Q: The target is an SRPBCC family protein from the Acinetobacter calcoaceticus/baumannii complex.

Target sequence: MVTIEHAFLIPAEIDKVFKYLANPGNDASWQLSCKHSELLDTTPRVGSKYELNLSFASRELAFKGEITHLVPNELYAFQVLEGPFYYKGTYRFKQHPEGTWIEWLFEAEPGGFFGVFPNALLKKMVLAQFKKDLANLQALAQKGGTYEAVSTQTQEIEEPSVEVKNHCRR

Starting minibinder: LAEKVKKLLKSDSKNYEAKEKEFFALLAQDDDMTLDEMQEFVKAYDKNGGKVDEAFFKEQVEKYLEIAENR

The two are predicted to dock like this:
């Protein structure tokens, strides 16, 4: 079991943050590694199924999951039903003077899927990717509220225009 | 860190799967590794079908040592 925790602030109202974040259909609009996300229900509710296609190390990982907990402005949790490995996640929401305070818990059972990769490396990589996704979510919140990705396709994300002159990091 | 990786390379063991596992454990301890750098090593292992022979292991280690020396 790999366990990852991270707490962070989103500078937006808790109602808007919860409505946007507690819908796995929106994952592709804020998670940079998520190529496709779809809620298999008309609205998020406990038991709603979803599908995600994630890109990791140039491989596409397909997951089907379900919402396990959905308490307005307090708790959003989900788990894998089908996919290369099992995971579950939890977001806890709290009012904060500067916006919404979120405590994220992620628990995965990689099993043999990653072969020789130690859990410590996987944990480090997952957390690093999540922090990149958070930066994107925080930028979306600053544009006057969290986007409602109602129909599916995310907004066009501007690729690094022009210069590719980067060293080992960005 | 780089010294531990060099020692692993020179080890007499022919169990390259075990050596690769130890290599990734050492990578996880390098706090200066970026996500992109870590992903390249994972991607290379995955592209090799999850198999590790001597040539592949040496290439991975040499790439890491180059990264570590250029910091």
């Amino acid at each position: 079991m790999v366990t990852i925790e991270h707490a962070f602030l989103i500078p937006a109202e808790i109602d808007k943050v919860f409505k946007y974040l507690a819908n796995p259909g929106n994952d592709a609009s804020w998670q940079l590694s998520c190529k496709h996300s779809e809620l298999l229900d008309t609205t998020p509710r406990v038991g709603s199924k979803y599908e995600l296609n994630l890109s990791f190390a140039s491989r596409e990982l397909a997951f089907k999951g379900e919402i396990t907990h959905l308490v307005p402005n307090e708790l959003y949790a989900f788990q894998v039903l089908e996919g290369p490995f099992y995971y579950k996640g939890t977001y806890r929401f709290k009012q904060h003077p500067e916006g919404t305070w979120i405590e994220w818990l992620f628990e995965a059972e990689p099993g043999g899927f990653f072969g020789v990769f130690p859990n410590a490396l996987l944990k480090k990589m997952v957390l690093a990717q999540f922090k990149k996704d958070l930066a994107n979510l925080q930028a979306l919140a600053q544009k006057g509220g969290t986007y409602e990705a109602v129909s599916t396709q995310t907004q066009e994300i501007e690729e690094p225009s022009v210069e590719v002159k980067n060293h080992c990091r960005r | 860190l780089a010294e531990k990786v060099k020692k692993l390379l020179k080890s007499d063991s022919k169990n390259y799967e075990a050596k690769e596992k130890e290599f990734f454990a050492l990578l996880a301890q390098d706090d200066d590794m970026t996500l992109d750098e870590m992903q390249e090593f994972v991607k290379a292992y995955d592209k090799n079908g999850g198999k590790v022979d001597e040539a592949f292991f040496k290439e991975q280690v040499e790439k890491y040592l180059e990264i570590a020396e250029n910091r």

All structures and binding outcomes here come from computer prediction, and none is an experimental measurement.

The first design makes K21->R in the binder's second helix, where the lysine rests against the target's V116. What happens?

A: Predicted binding is essentially unchanged, so the starting design remains the current lead. Arginine also reaches V116, probably because both side chains offer a long hydrocarbon stem.

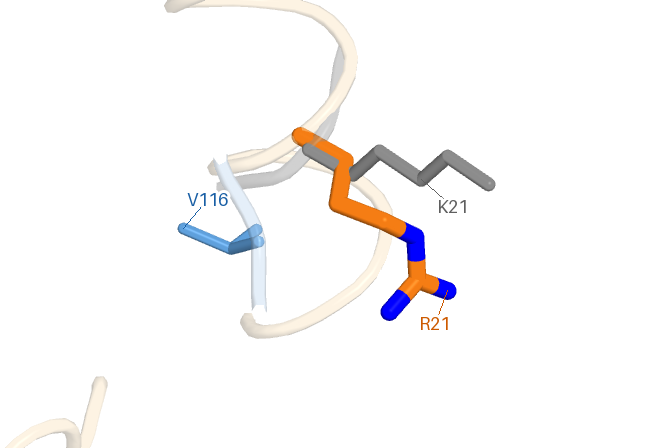
K21->R beside V116, with the old side chain in gray, the new one in orange and the target in blue. Only one of the repeated predictions is pictured each time, with dashes for its possible hydrogen bonds; the text follows the consensus of the predictions, so the two can differ.

Q: What about E37->H, at a third-helix position with no lasting target contact?

A: It is predicted to bind similarly and is not kept. Histidine finds no stable partner either.

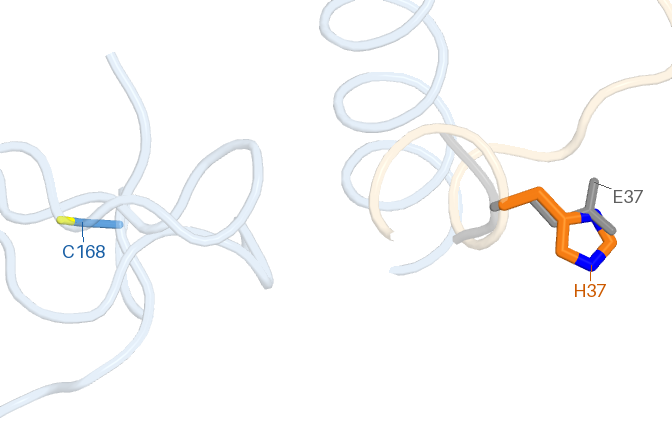
E37->H, with the target's C168.

Q: L35, in the same helix, lies against the target's M125, A128, Q129 and K132. How does L35->R fare?

A: This design is predicted to bind worse and is dropped. It has no reliable placement on the target, but a positive charge plausibly suits neither the nonpolar M125 and A128 nor the positive K132.

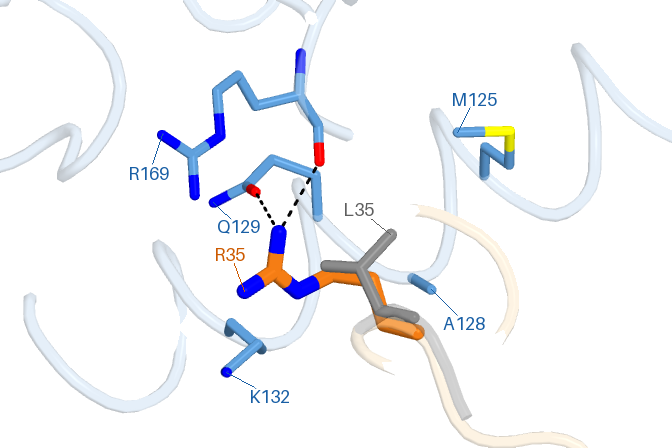
L35->R, with the target's M125, A128, Q129, K132 and R169.

Q: The binder's K43 touches the target's A57. What does K43->R do?

A: Predicted binding holds level, and lysine stays. Arginine meets the neighboring S58 and hydrogen-bonds to it, with no evident gain.

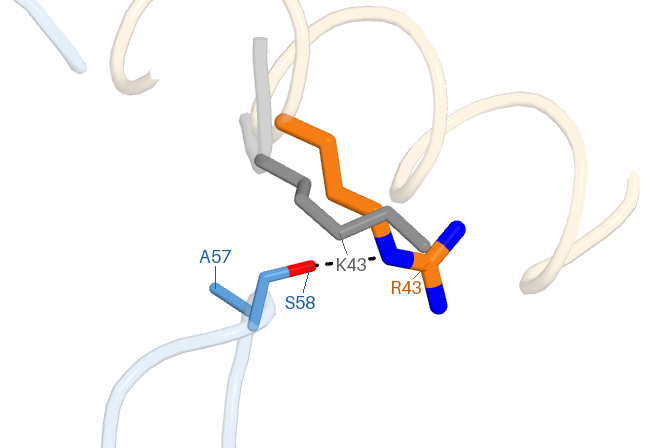
K43->R near the target's A57 and S58.

Q: D36 forms a salt bridge with the target's K132. And D36->N?

A: The design is predicted to bind about as well as the current lead, which stands. Neutral asparagine only grazes K132, and the binder's L35 loses touch with that lysine. The salt bridge seems dispensable, perhaps because water competes for exposed charges.

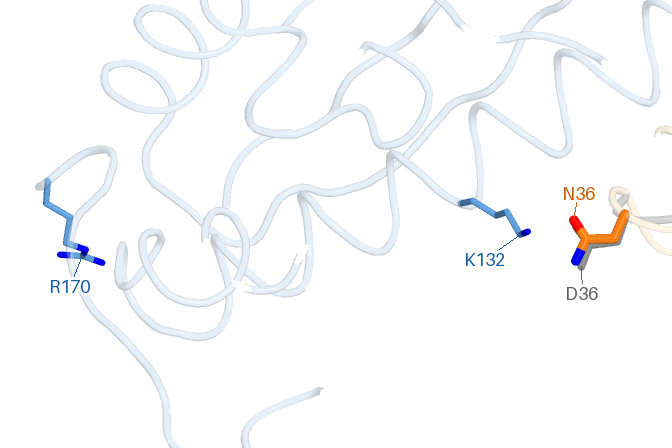
D36->N, with the target's K132 and R170.

Q: Back at the lysine beside the target's A57, what comes of K43->Y?

A: There is no real change in predicted binding, so it is set aside. Tyrosine leans on the target's S58. With lysine, arginine and tyrosine performing alike, this position looks tolerant.

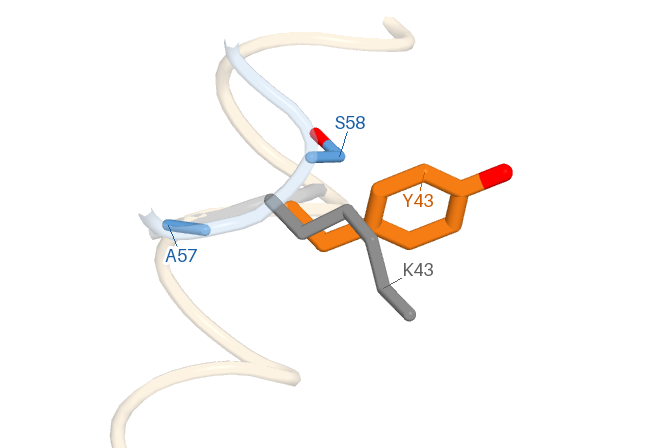
K43->Y near the target's A57 and S58.

Q: M33, in the loop between the binder's second and third helices, has no consistent target contact. What about M33->I?

A: It is predicted to bind better and becomes the current lead. Isoleucine settles against the target's K124, although the binder's D31 loses its salt bridge to K124 and L35 loses contact with K132. A stiffer nonpolar side chain may suit the lysine's stem or steady the loop.

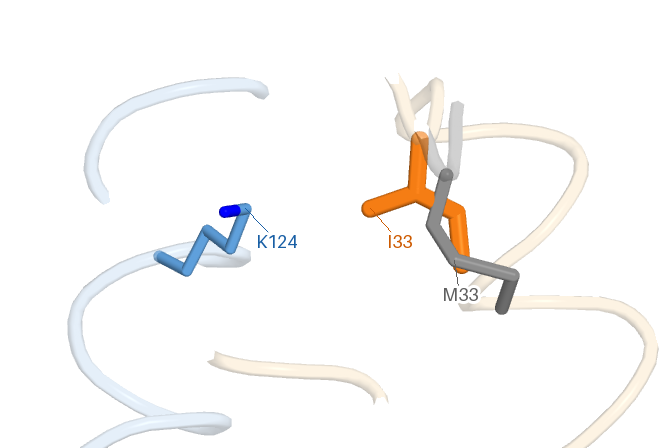
M33->I beside the target's K124.

Q: Y45, in the third helix, covers the target's V116 and F117. How does Y45->I do?

A: The substitution is predicted to make the design bind worse, so tyrosine stays. Isoleucine only brushes V116 and misses F117. It probably lacks the ring's reach and breadth across this nonpolar loop.

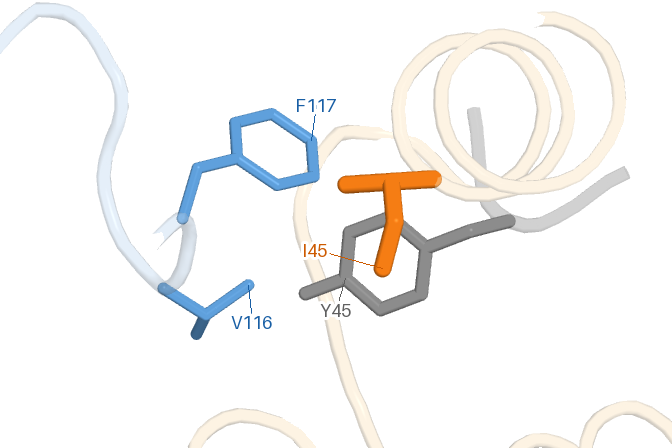
Y45->I, with the target's V116 and F117.

Q: In the current lead, L35 touches the target's M125, A128 and Q129. What follows from L35->P?

A: This one is predicted to bind worse and is discarded. Proline retains only A128. The binder's D31 regains its salt bridge to K124, but I33 leaves that lysine and K43 loses a contact with the target's S58. Proline likely covers too little surface and may disturb the helix.

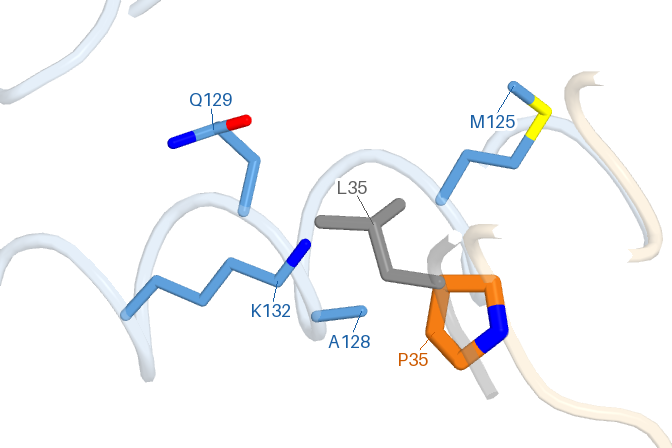
L35->P, with the target's M125, A128, Q129 and K132.

Q: Next is A28->G/L35->E/D36->K. The binder's A28 touches the target's A120 and L121, and its backbone hydrogen-bonds to K124. L35 meets M125, A128 and Q129, while D36 pairs with K132. What is the result?

A: The design is predicted to bind far worse, and the current lead stands. Its position on the target is uncertain. Glycine may loosen the helix, glutamate brings charge to a largely nonpolar patch, and lysine could repel K132, but their effects cannot be separated.

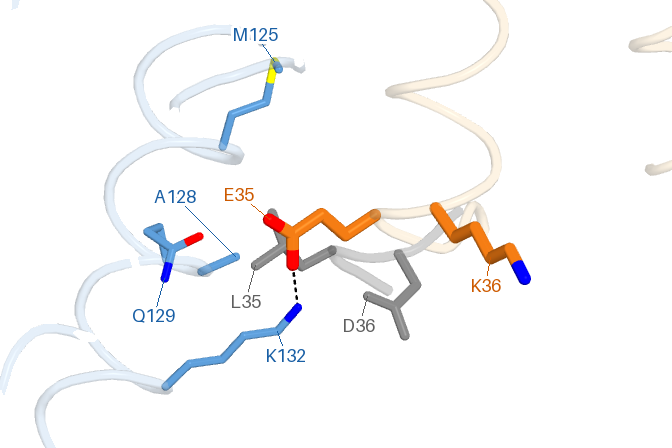
L35->E/D36->K, with the target's M125, A128, Q129 and K132.

Q: F24, in the second helix, sits against the target's V116, F117, P118 and L121. What does F24->L give?

A: A design predicted to bind far better, which takes over as the current lead. Leucine keeps the same partners. The binder's E17 now reaches V116, F41 reaches F117 and Y45 reaches G115, while I33 loses K124. The smaller side chain may let both helices sit closer around the target's loop.

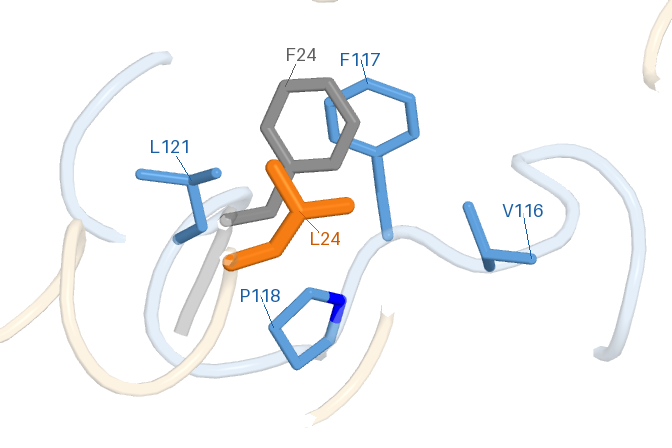
F24->L, with the target's V116, F117, P118 and L121.

Q: Now consider S11->D/Q39->N/V42->A. The binder's S11 is in a loop without lasting target contact. In the third helix, Q39 skims the target's A57, S58, M125 and Q129, and V42 touches A57, F117 and M125. How does that go?

A: The combination is predicted to bind better, and all of it enters the current lead. D11 remains without a partner, N39 makes a backbone hydrogen bond with S58, and A42 keeps A57 and F117 but gives up M125. The binder's I33 returns to K124 and D46 nestles against R59, while F41 leaves F117. Shorter side chains might ease the helix toward the target, though no single substitution can take the credit.

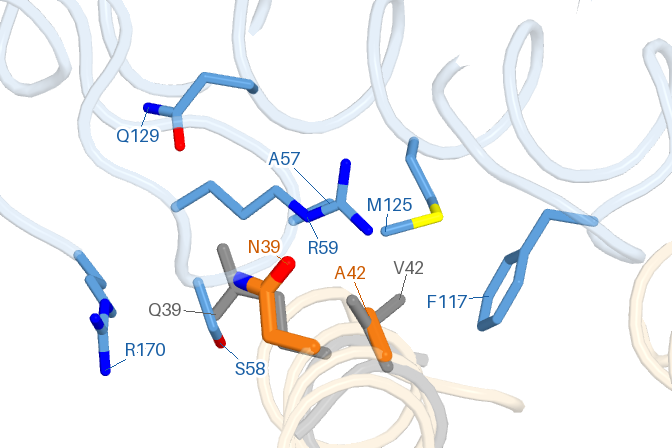
Q39->N/V42->A, with the target's A57, S58, R59, F117, M125, Q129 and R170.

Q: L24 touches the target's V116, F117, P118 and L121. What about its isomer, with L24->I?

A: It is predicted to bind far worse, so leucine stays. Isoleucine holds only F117 and P118, and the binder's E17 and I33 lose V116 and K124 respectively. Shape appears decisive: isoleucine branches next to the backbone, whereas leucine and phenylalanine carry their bulk farther out.

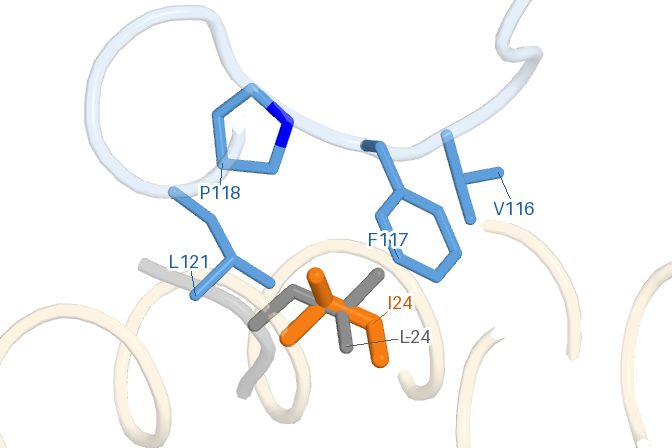
L24->I, with the target's V116, F117, P118 and L121.

Q: In the third helix, L35 meets the target's M125, A128 and Q129, M38 meets L121, K124 and M125, and D46 forms a salt bridge with R59. What happens with L35->F/M38->Y/D46->S?

A: This design is predicted to bind much worse and is not kept. No dependable arrangement of the complex emerges. The rings may crowd the target's helix, and serine cannot supply the charge pair, but the cause is unresolved.

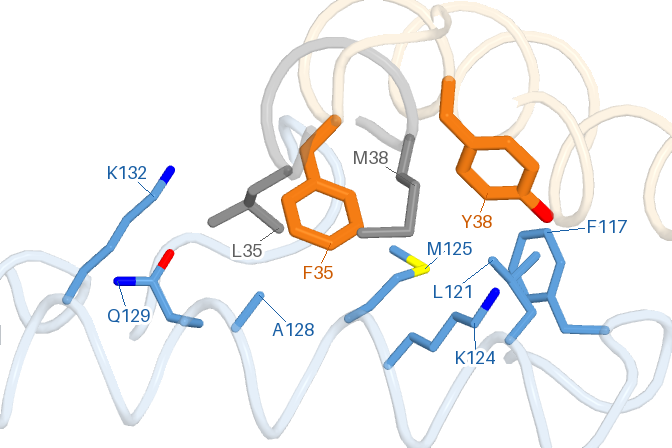
L35->F/M38->Y, with the target's F117, L121, K124, M125, A128, Q129 and K132.

Q: The binder's K21 still rests against the target's V116. How does K21->L compare?

A: It is predicted to bind far worse, and lysine is retained. Leucine touches P118 instead, and the binder's E17 also loses V116. Since arginine was tolerated earlier, this position may need length, a positive tip or both.

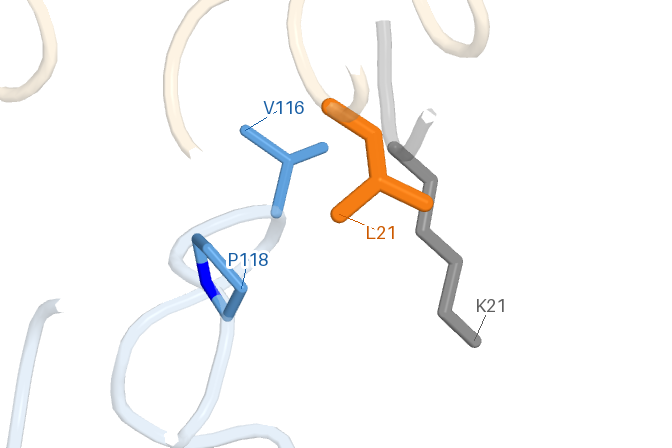
K21->L, with the target's V116 and P118.

Q: Q29, in the second helix, only grazes the target's K124. And Q29->W?

A: Predicted binding hardly moves, leaving the current lead in place. Tryptophan finds no lasting partner, though the binder's L27 gains contact with the target's L121. The ring probably points away from the interface.

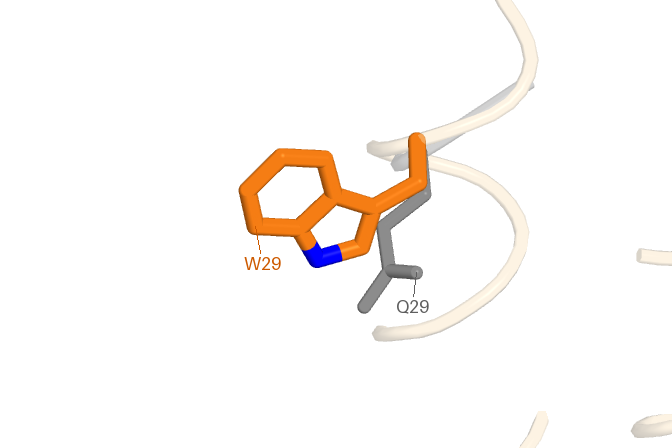
Q29->W, with no target residue near enough to draw.

Q: E17, in the same helix, touches the target's V116. What does E17->D do?

A: It is predicted to bind comparably and is not adopted. Aspartate still touches V116, and the binder's E20 joins it, so the acid's exact length seems unimportant.

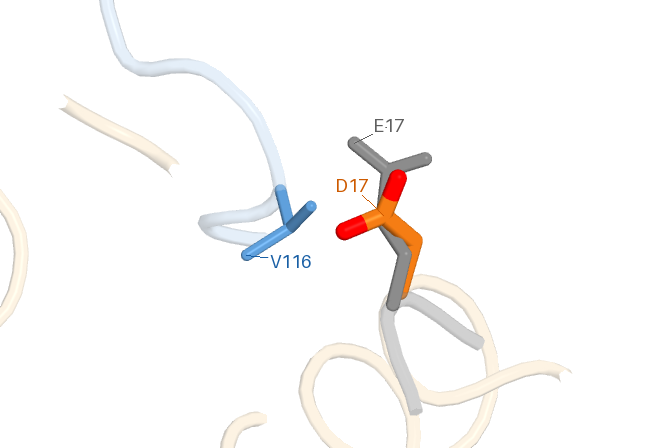
E17->D beside the target's V116.

Q: Which design is best overall?

A: The current lead, carrying S11->D/F24->L/M33->I/Q39->N/V42->A. It is predicted to bind far better than the starting design, with a confidently modelled interface.

Final sequence: LAEKVKKLLKDDSKNYEAKEKEFLALLAQDDDITLDEMNEFAKAYDKNGGKVDEAFFKEQVEKYLEIAENR

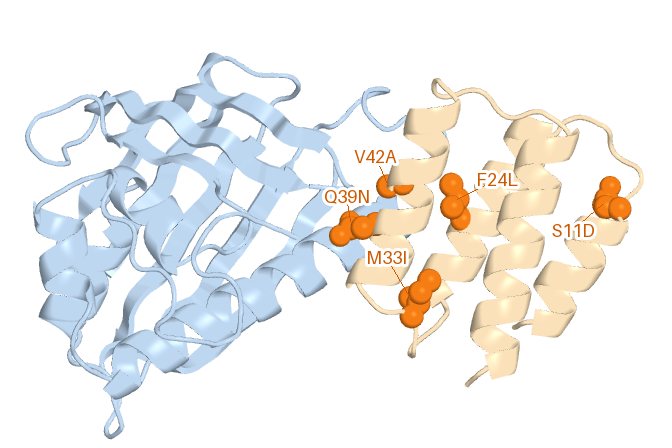
The final complex, with the target in pale blue, the binder in pale orange and the side chains that differ from the start as orange spheres.

Q: What does this target want from a binder?

A: The predictions favor closely fitted nonpolar contact with the target's G115 to P118 loop and the helix after it. At the loop, they prefer leucine at binder position 24, a broad side chain such as tyrosine at 45, and a long, positive one at 21. Along the target's helix, they favor isoleucine at 33 beside K124 and leucine at 35 against M125 and A128.

The binder's A28 and M38 also cover the target's L121, while N39, A42 and D46 meet its A57 to R59 stretch. These were changed only in combinations, so their individual needs are less certain. Binder positions 17, 29, 36, 37 and 43 tolerate the single substitutions tried, and an extra hydrogen bond or salt bridge does not by itself improve predicted binding.

The predictions argue against isoleucine at 24 or 45, leucine at 21, and arginine or proline at 35. Even among nonpolar side chains, they favor the shape that fits over greater size or greasiness.